Editing an antibody Fv against a STAS/SEC14 domain-containing protein

Target, a STAS/SEC14 domain-containing protein from Alphaproteobacteria: MLSQLEIDTQDRLCIWRIGGETSLDALRVGYAQRFEHPDWAPDLMSMSVLTRLGLGAFTPDMAVQFADFVRQCDLDHGRTASRAAIVCGDEMARALLYYWEKKATQVLGRQERSFSTEADARQWLLTGKDSRVA

Starting Fv, numbered sequentially along each chain: VH: QVQLVQSGAEVKKPGASVKVSCKAFGYTLNGNFMHWVRQAPGQGLEWVGWILPSAGETRYAQKFQGRVTMTRDTSISTAYMELSRLRSDDTAVYYCARNSPGPGSNAFAYWGQGTMVTVSS VL: DIQMTQSPSSVSASVGDRVTIACQASQSISNNINWYQQRPGKAPQLLIYKASTLQSGVPSRFSGSGSGTDFTLTINSLQPEDFATYYCQQIKSYPRTFGGGTKLEIK

In silico complex, binder last:
């Protein structure tokens, strides 16, 4: 699994780039690396950019376990950010992630939304406005 | 009341392996990495690597790659560091350490008491 | 690897003195530096993170400053419990690396 984490200190965004074959444990460590990043802060908005992510082996049970892991991490580390975006250019994968974002919103207590481009996601994260709909 | 308690001192011969344990008391934090740091007698501190206990994933300093293995047993809140093919220059106190939550989460706020590992022929 | 060069390696001082310890990174680390105190026979204790922020419970006589490559730890009005070894640590990248330490001894 390819996993890279970047913090944009100017825009105050935590950007996680994910690709290739994945497992629940690889996703857990990839998420948790933000707490090791020198510029991490609990109020950073987050963007997860999926690049040819191999979700074929990913079950609904694994999605629930990952959402619970994220929830517990956020509580433990005092995360206060109100928005998180998922960027995926694959239309079929975004349909599956739409289901996830509804579940994640219920579990995590924040807005989770999917976008096809980083530019649209970034605008929404920074402003709360969806430029695709404007 | 956050506490990290390590296993006792070990004396080993060159070529052997050692496994040091670090048990966490007072809390368990998801997304909190367990780091290992060593200190040779009279010397400074050297980072060995980390494990994320909730996932079992690890990262090692290049110097230790191939000789160190970090594991955990979440049922007893314990992390382990095993170092193989020991040499005399592996003689050191080995510490486990954890970051704190929130601001400063990348600083080692909690340390174990240390485990002396002596490698002598 | 980012190397941290700490100076002096030792210093003798008296109670009430002001002491300054320097740490230099081999490349810019912005403010991504921590400071630790280690008393003889004890594990290190966190003093300062993000170059200048005191950890909870650390006396105000400790202060940190610097950015980029040059950093200092200052102890104002030295107390008997401050005689220990001090380490800087960079956290910009892996491997995490420490300075060689500064041993502060009573004069």
């Amino acid at each position: 699994m390819l996993s890279q984490l970047e913090i944009d200190t100017q825009d105050r965004l935590c950007i996680w780039r994910i690709g290739g074959e994945t497992s629940l444990d690889a996703l857990r460590v990839g998420y948790a690396q933000r707490f090791e990043h020198p510029d991490w802060a609990p109020d950073l908005m987050s963007m997860s950019v999926l690049t040819r992510l191999g979700l074929g082996a990913f079950t609904p049970d694994m999605a629930v376990q990952f959402a619970d892991f994220v929830r517990q991490c956020d509580l433990d580390h005092g995360r206060t950010a109100s928005r998180a975006a998922i960027v995926c250019g694959d239309e079929m994968a975004r349909a599956l992630l739409y289901y996830w974002e509804k579940k994640a919103t219920q579990v995590l207590g924040r807005q989770e939304r999917s976008f096809s481009t980083e530019a649209d996601a970034r605008q929404w994260l920074l402003t709360g406005k969806d430029s695709r709909v404007a | 009341q956050v506490q990290l308690v390590q296993s006792g001192a070990e004396v080993k011969k060159p070529g052997a392996s050692v496994k040091v344990s670090c048990k966490a008391f007072g809390y368990t934090l998801n997304g909190n990495f367990m780091h290992w740091v060593r200190q040779a007698p009279g010397q400074g501190l050297e980072w060995v690597g980390w494990i994320l206990p909730s996932a079992g994933e690890t990262r090692y300093a290049q110097k230790f790659q191939g000789r160190v293995t970090m594991t955990r047993d979440t049922s007893i809140s314990t992390a382990y560091m095993e170092l193989s093919r020991l040499r005399s220059d592996d003689t050191a106190v080995y510490y486990c350490a954890r970051n704190s939550p929130g601001p400063g989460s990348n600083a080692f706020a909690y340390w174990g008491q240390g485990t002396m590992v002596t490698v002598s022929s | 690897d980012i190397q941290m060069t700490q100076s002096p390696s030792s210093v003798s001082a008296s109670v009430g003195d002001r002491v300054t310890i320097a740490c230099q990174a081999s490349q810019s680390i912005s403010n991504n530096i921590n400071w630790y105190q280690q008393r003889p026979g004890k594990a290190p204790q966190l003093l300062i993170y993000k170059a200048s922020t005191l950890q909870s419970g650390v006396p105000s006589r400790f202060s940190g400053s610097g950015s980029g490559t040059d950093f200092t730890l200052t102890i104002n009005s030295l107390q008997p419990e401050d005689f220990a070894t001090y380490y800087c640590q960079q956290i910009k990248s892996y491997p995490r690396t420490f300075g060689g330490g500064t041993k502060l001894e009573i004069k």

All structures and binding effects here are computed, not measured.

Step 1. The edit is VH His35Asn, at a CDR-H1 histidine that hydrogen bonds to target Glu36. According to the prediction, it makes the Fv far worse at holding the target, so the starting design remains the parent sequence. The variant cannot be placed reliably on the target. A plausible reason is that asparagine is too short to reach the carboxylate.

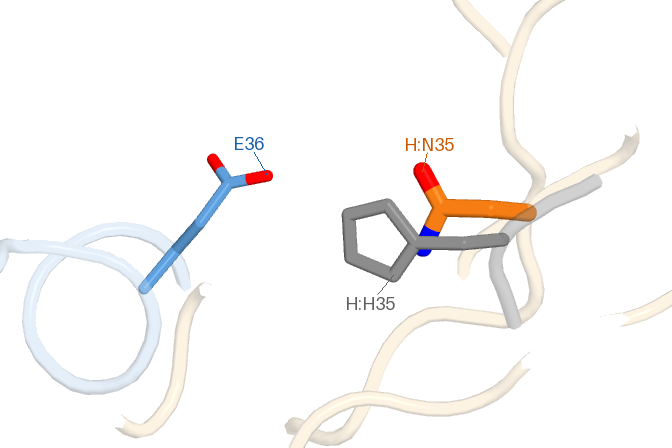
VH His35Asn beside target Glu36, with the old side chain gray, the new one orange and the target residue blue. In every panel, a dashed line is a polar contact in that particular model; the text follows the consensus of the predictions, so the two can differ.

Step 2. VH Phe33Thr replaces a CDR-H1 ring that lies against Ala32, Gln33 and Glu36 on a target helix. This leaves the Fv a much weaker predicted binder, and the edit is dropped. No trustworthy binding geometry emerges. A small, branched threonine probably cannot cover the helix surface as the ring does.

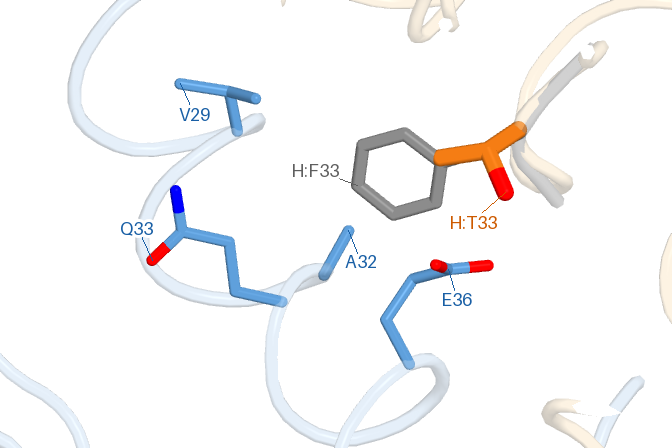
VH Phe33Thr overlaid on the parent pose, with target Val29, Ala32, Gln33 and Glu36.

Step 3. VH Phe33Tyr adds a hydroxyl to that same helix-facing ring. There is reason to expect binding that is neither stronger nor weaker, so phenylalanine stays. Tyrosine still contacts target Ala32 and Glu36 and hydrogen bonds to the backbone of target Gln33, while contacts elsewhere with target Arg28, Pro38 and Asp39 are lost. The aromatic ring seems to be what matters.

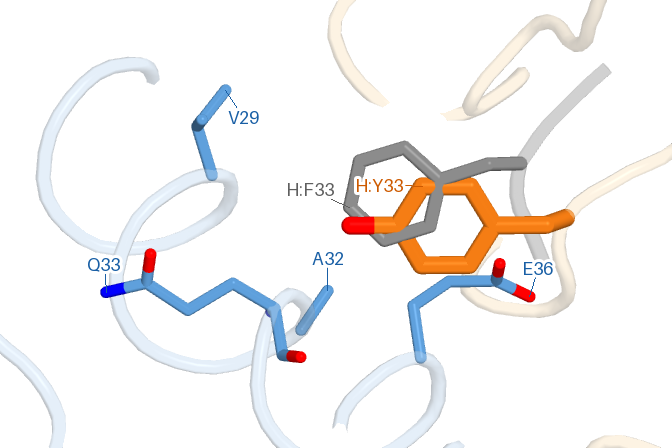
VH Phe33Tyr with target Val29, Ala32, Gln33 and Glu36.

Step 4. VH Leu29Lys + Phe33Val changes both that ring and a CDR-H1 leucine resting on target Asp76. The computed result is far weaker binding, and neither edit is kept. There is no dependable complex to inspect. Losing the ring would fit steps 2 and 3, but the lysine's share cannot be separated out.

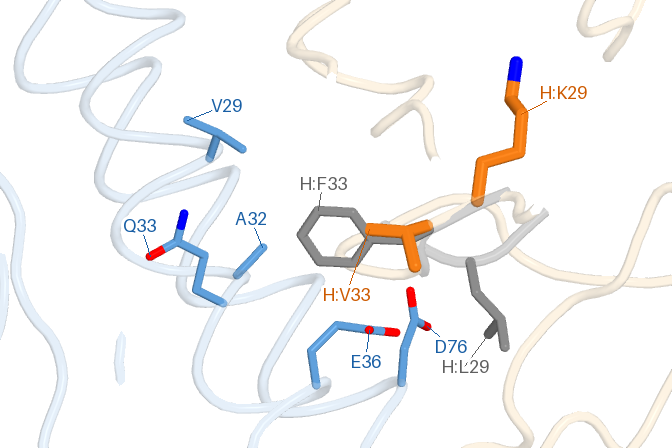
VH Leu29Lys + Phe33Val overlaid on the parent pose, with target Val29, Ala32, Gln33, Glu36 and Asp76.

Step 5. VH Asn99Asp alters a CDR-H3 asparagine that hydrogen bonds to target Glu36. The variant's predicted affinity falls sharply, and the parent sequence stands. Its position on the target is uncertain, but the chemistry suggests a cause: aspartate has nearly the same shape, yet replaces a hydrogen bond donor with a negative charge beside another carboxylate.

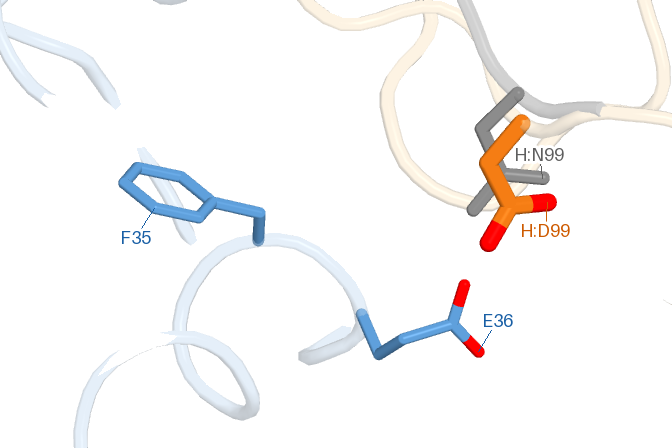
VH Asn99Asp overlaid on the parent pose, with target Phe35 and Glu36.

Step 6. VH Ser105Tyr enlarges a CDR-H3 residue that hydrogen bonds to the backbone of target Phe35. Given this edit, the model expects essentially unaltered binding, and serine stays. Tyrosine keeps the backbone bond, lies against target Phe35 and Trp40, and hydrogen bonds to target His77. There appears to be room here, though the contacts do not explain why filling it gains nothing.

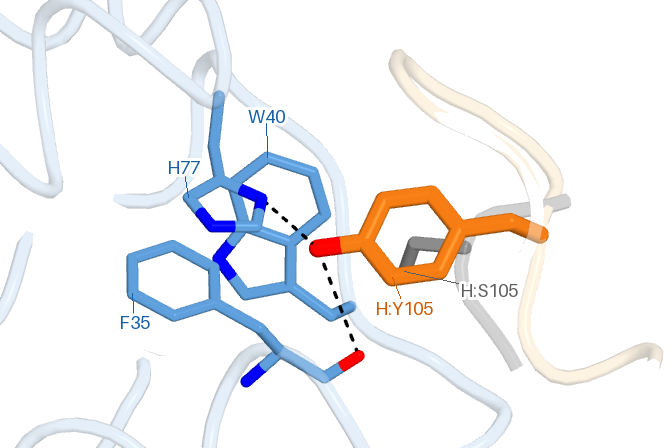
VH Ser105Tyr with target Phe35, Trp40 and His77.

Step 7. Next is VH Trp50Asn + Asn106Thr. The CDR-H2 tryptophan grazes target Val29, Gln33 and Glu36, while the CDR-H3 asparagine contacts target Glu36 and Pro38 and hydrogen bonds to the backbone of target His37. The prediction has the Fv holding the target about as well as before, and the pair is not adopted. VH Asn50 only brushes target Glu36, VH Thr106 sits against target Glu36, His37 and Pro38, and VH Ala55 loses touch with target Arg28. Threonine's packing may make up for the missing hydrogen bond.

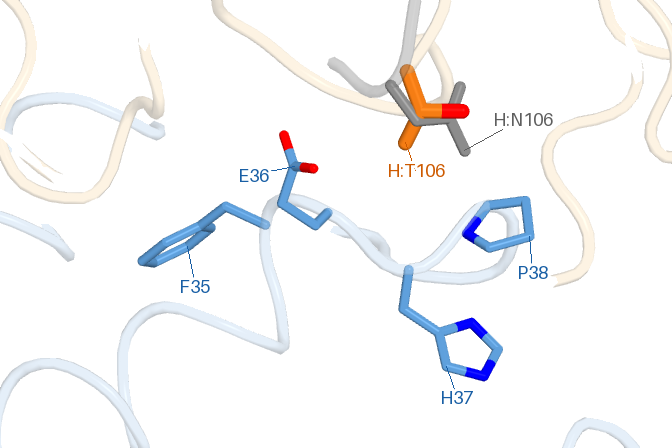
VH Asn106Thr with target Phe35, Glu36, His37 and Pro38.

Step 8. VL Arg96Asp swaps a CDR-L3 arginine that forms a salt bridge with target Glu36 and hydrogen bonds to its backbone. It leaves the Fv a far weaker binder in the model and is discarded. No reliable bound arrangement is found. The charge reversal likely turns attraction to the glutamate into repulsion, echoing step 5.

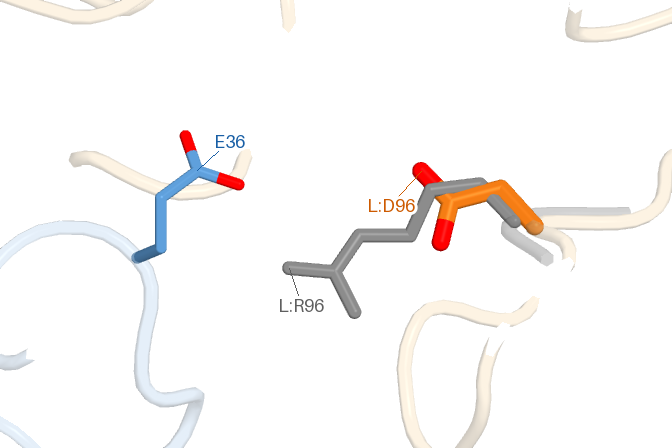
VL Arg96Asp overlaid on the parent pose, with target Glu36.

Step 9. VH Pro101Asn replaces a CDR-H3 proline that touches target His77. Binding can be expected to stay about the same, so the parent sequence is unchanged. Asparagine keeps that contact and hydrogen bonds to the backbone of target Asp76, while VL Lys50 loses its bond to the backbone of target Pro38. Gain and loss may cancel.

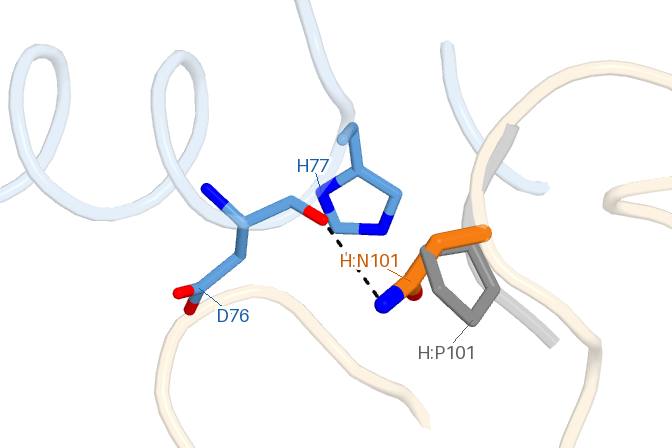
VH Pro101Asn with target Asp76 and His77.

Step 10. VH His35Gln + Ser105Asp revisits the residues that hydrogen bond to target Glu36 and the target Phe35 backbone, respectively. Computed binding is weaker, and the pair is set aside. Glutamine still reaches target Glu36, but VH Asp105 loses the backbone bond and merely skims target Trp40. The salt bridge from VL Lys50 to target Asp39 also goes. Extra negative charge near this acidic loop may hurt, although either edit could be responsible.

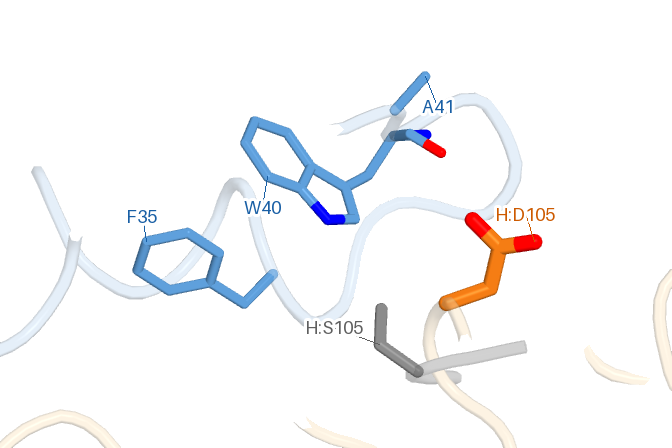
VH Ser105Asp with target Phe35, Trp40 and Ala41.

Step 11. VL Tyr94Val changes a CDR-L3 tyrosine that also hydrogen bonds to target Glu36. The variant's modelled affinity decreases, so tyrosine is retained. Valine makes no consistent contact with the target, presumably because it has neither the reach nor the hydroxyl.

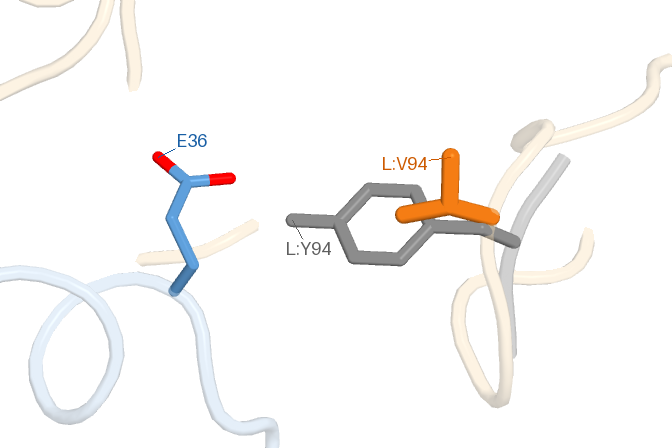
VL Tyr94Val with target Glu36.

Step 12. VH Glu57Ala trims a CDR-H2 glutamate that lies against target Val29. With this edit the model expects improved binding, and the variant becomes the parent sequence. Alanine still touches that valine, although VH Ala55 loses target Arg28 and VL Lys50 loses its salt bridge to target Asp39. The contacts alone do not explain the gain. Removing a charge beside a nonpolar side chain, and near target Asp25, may be the benefit.

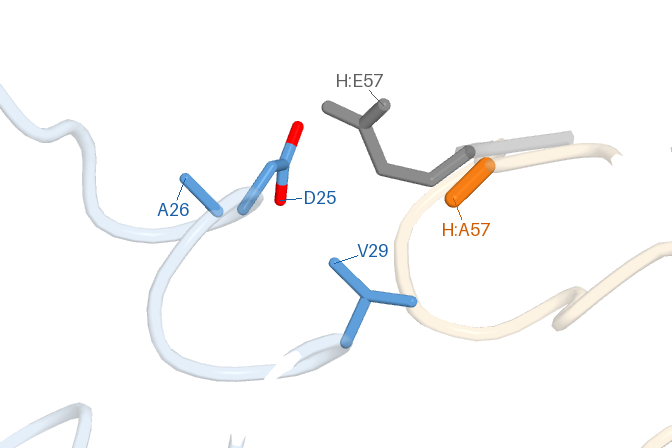
VH Glu57Ala with target Asp25, Ala26 and Val29.

Step 13. VH Asn106Pro replaces the asparagine that, in the new parent sequence, hydrogen bonds to the backbone of target His37. According to the prediction, the Fv holds the target better, and the edit is carried forward. Proline gives up that bond and nestles against target Glu36, His37 and Pro38, while VH Ser54 picks up target Phe69. A closer fit, perhaps with a stiffer CDR-H3, could outweigh the lost bond.

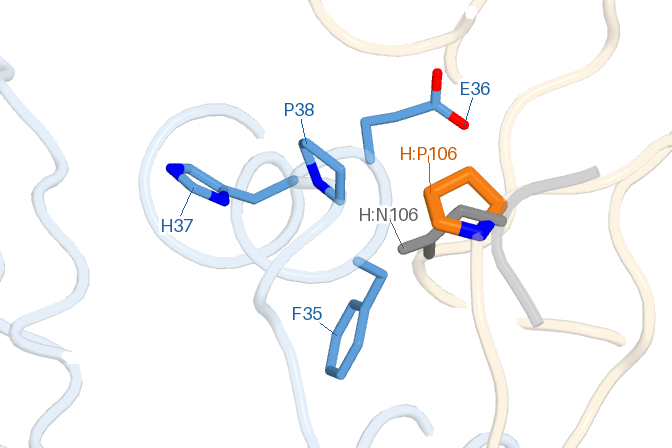
VH Asn106Pro with target Phe35, Glu36, His37 and Pro38.

Step 14. VH Asn32Phe + Ser105Pro changes a CDR-H1 asparagine that grazes target His77 and the serine that now only brushes target Pro38. The pair leaves the Fv a stronger predicted binder, and both edits are kept. Phenylalanine lies against target Asp76 and His77, proline remains in marginal contact with target Pro38, and VH Ser54 loses target Phe69. The ring may add useful packing and the proline may steady the loop, but neither is tested alone.

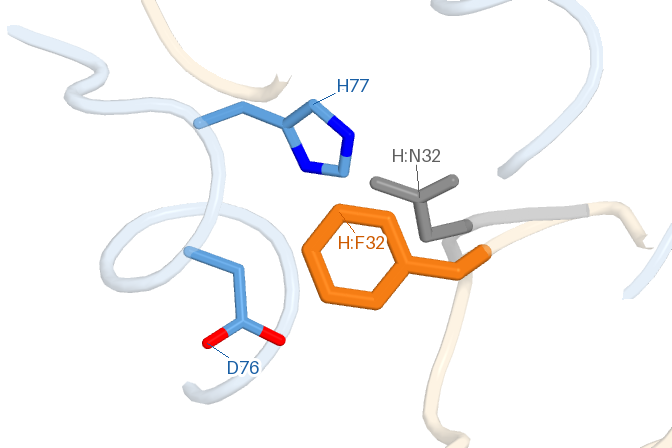
VH Asn32Phe with target Asp76 and His77.

The best design overall carries VH Asn32Phe + Glu57Ala + Ser105Pro + Asn106Pro. It is predicted to bind far better than the starting Fv, with a confidently modelled interface.

Final sequence: VH: QVQLVQSGAEVKKPGASVKVSCKAFGYTLNGFFMHWVRQAPGQGLEWVGWILPSAGATRYAQKFQGRVTMTRDTSISTAYMELSRLRSDDTAVYYCARNSPGPGPPAFAYWGQGTMVTVSS VL: DIQMTQSPSSVSASVGDRVTIACQASQSISNNINWYQQRPGKAPQLLIYKASTLQSGVPSRFSGSGSGTDFTLTINSLQPEDFATYYCQQIKSYPRTFGGGTKLEIK

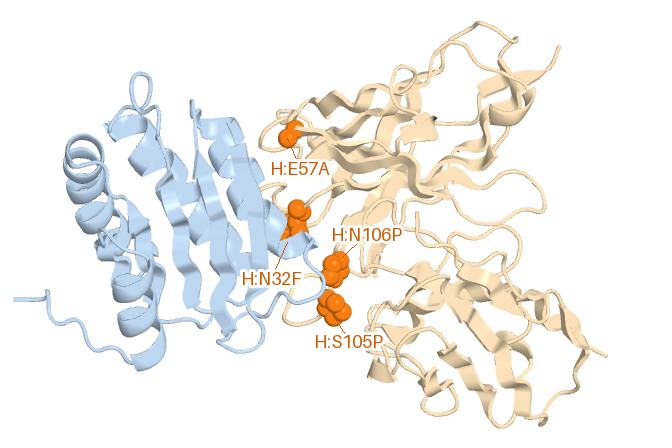
The final complex, with the target pale blue, the Fv pale orange and the side chains that differ from the start as orange spheres.

For this target, the predictions favor surrounding its Glu36 with hydrogen bond donors and a positive charge, supplied by VH His35, VH Asn99, VL Tyr94 and VL Arg96. They also favor an aromatic ring, phenylalanine or tyrosine, at VH 33 against the helix. Around that core they prefer a small, uncharged residue at VH 57 beside target Val29, proline at VH 106 against target His37 and Pro38, and phenylalanine at VH 32 together with proline at VH 105. They argue against shortening the partners of target Glu36, placing acids near it, or removing the VH 33 ring, and they show no net reward for the extra hydrogen bonds tried at the rim.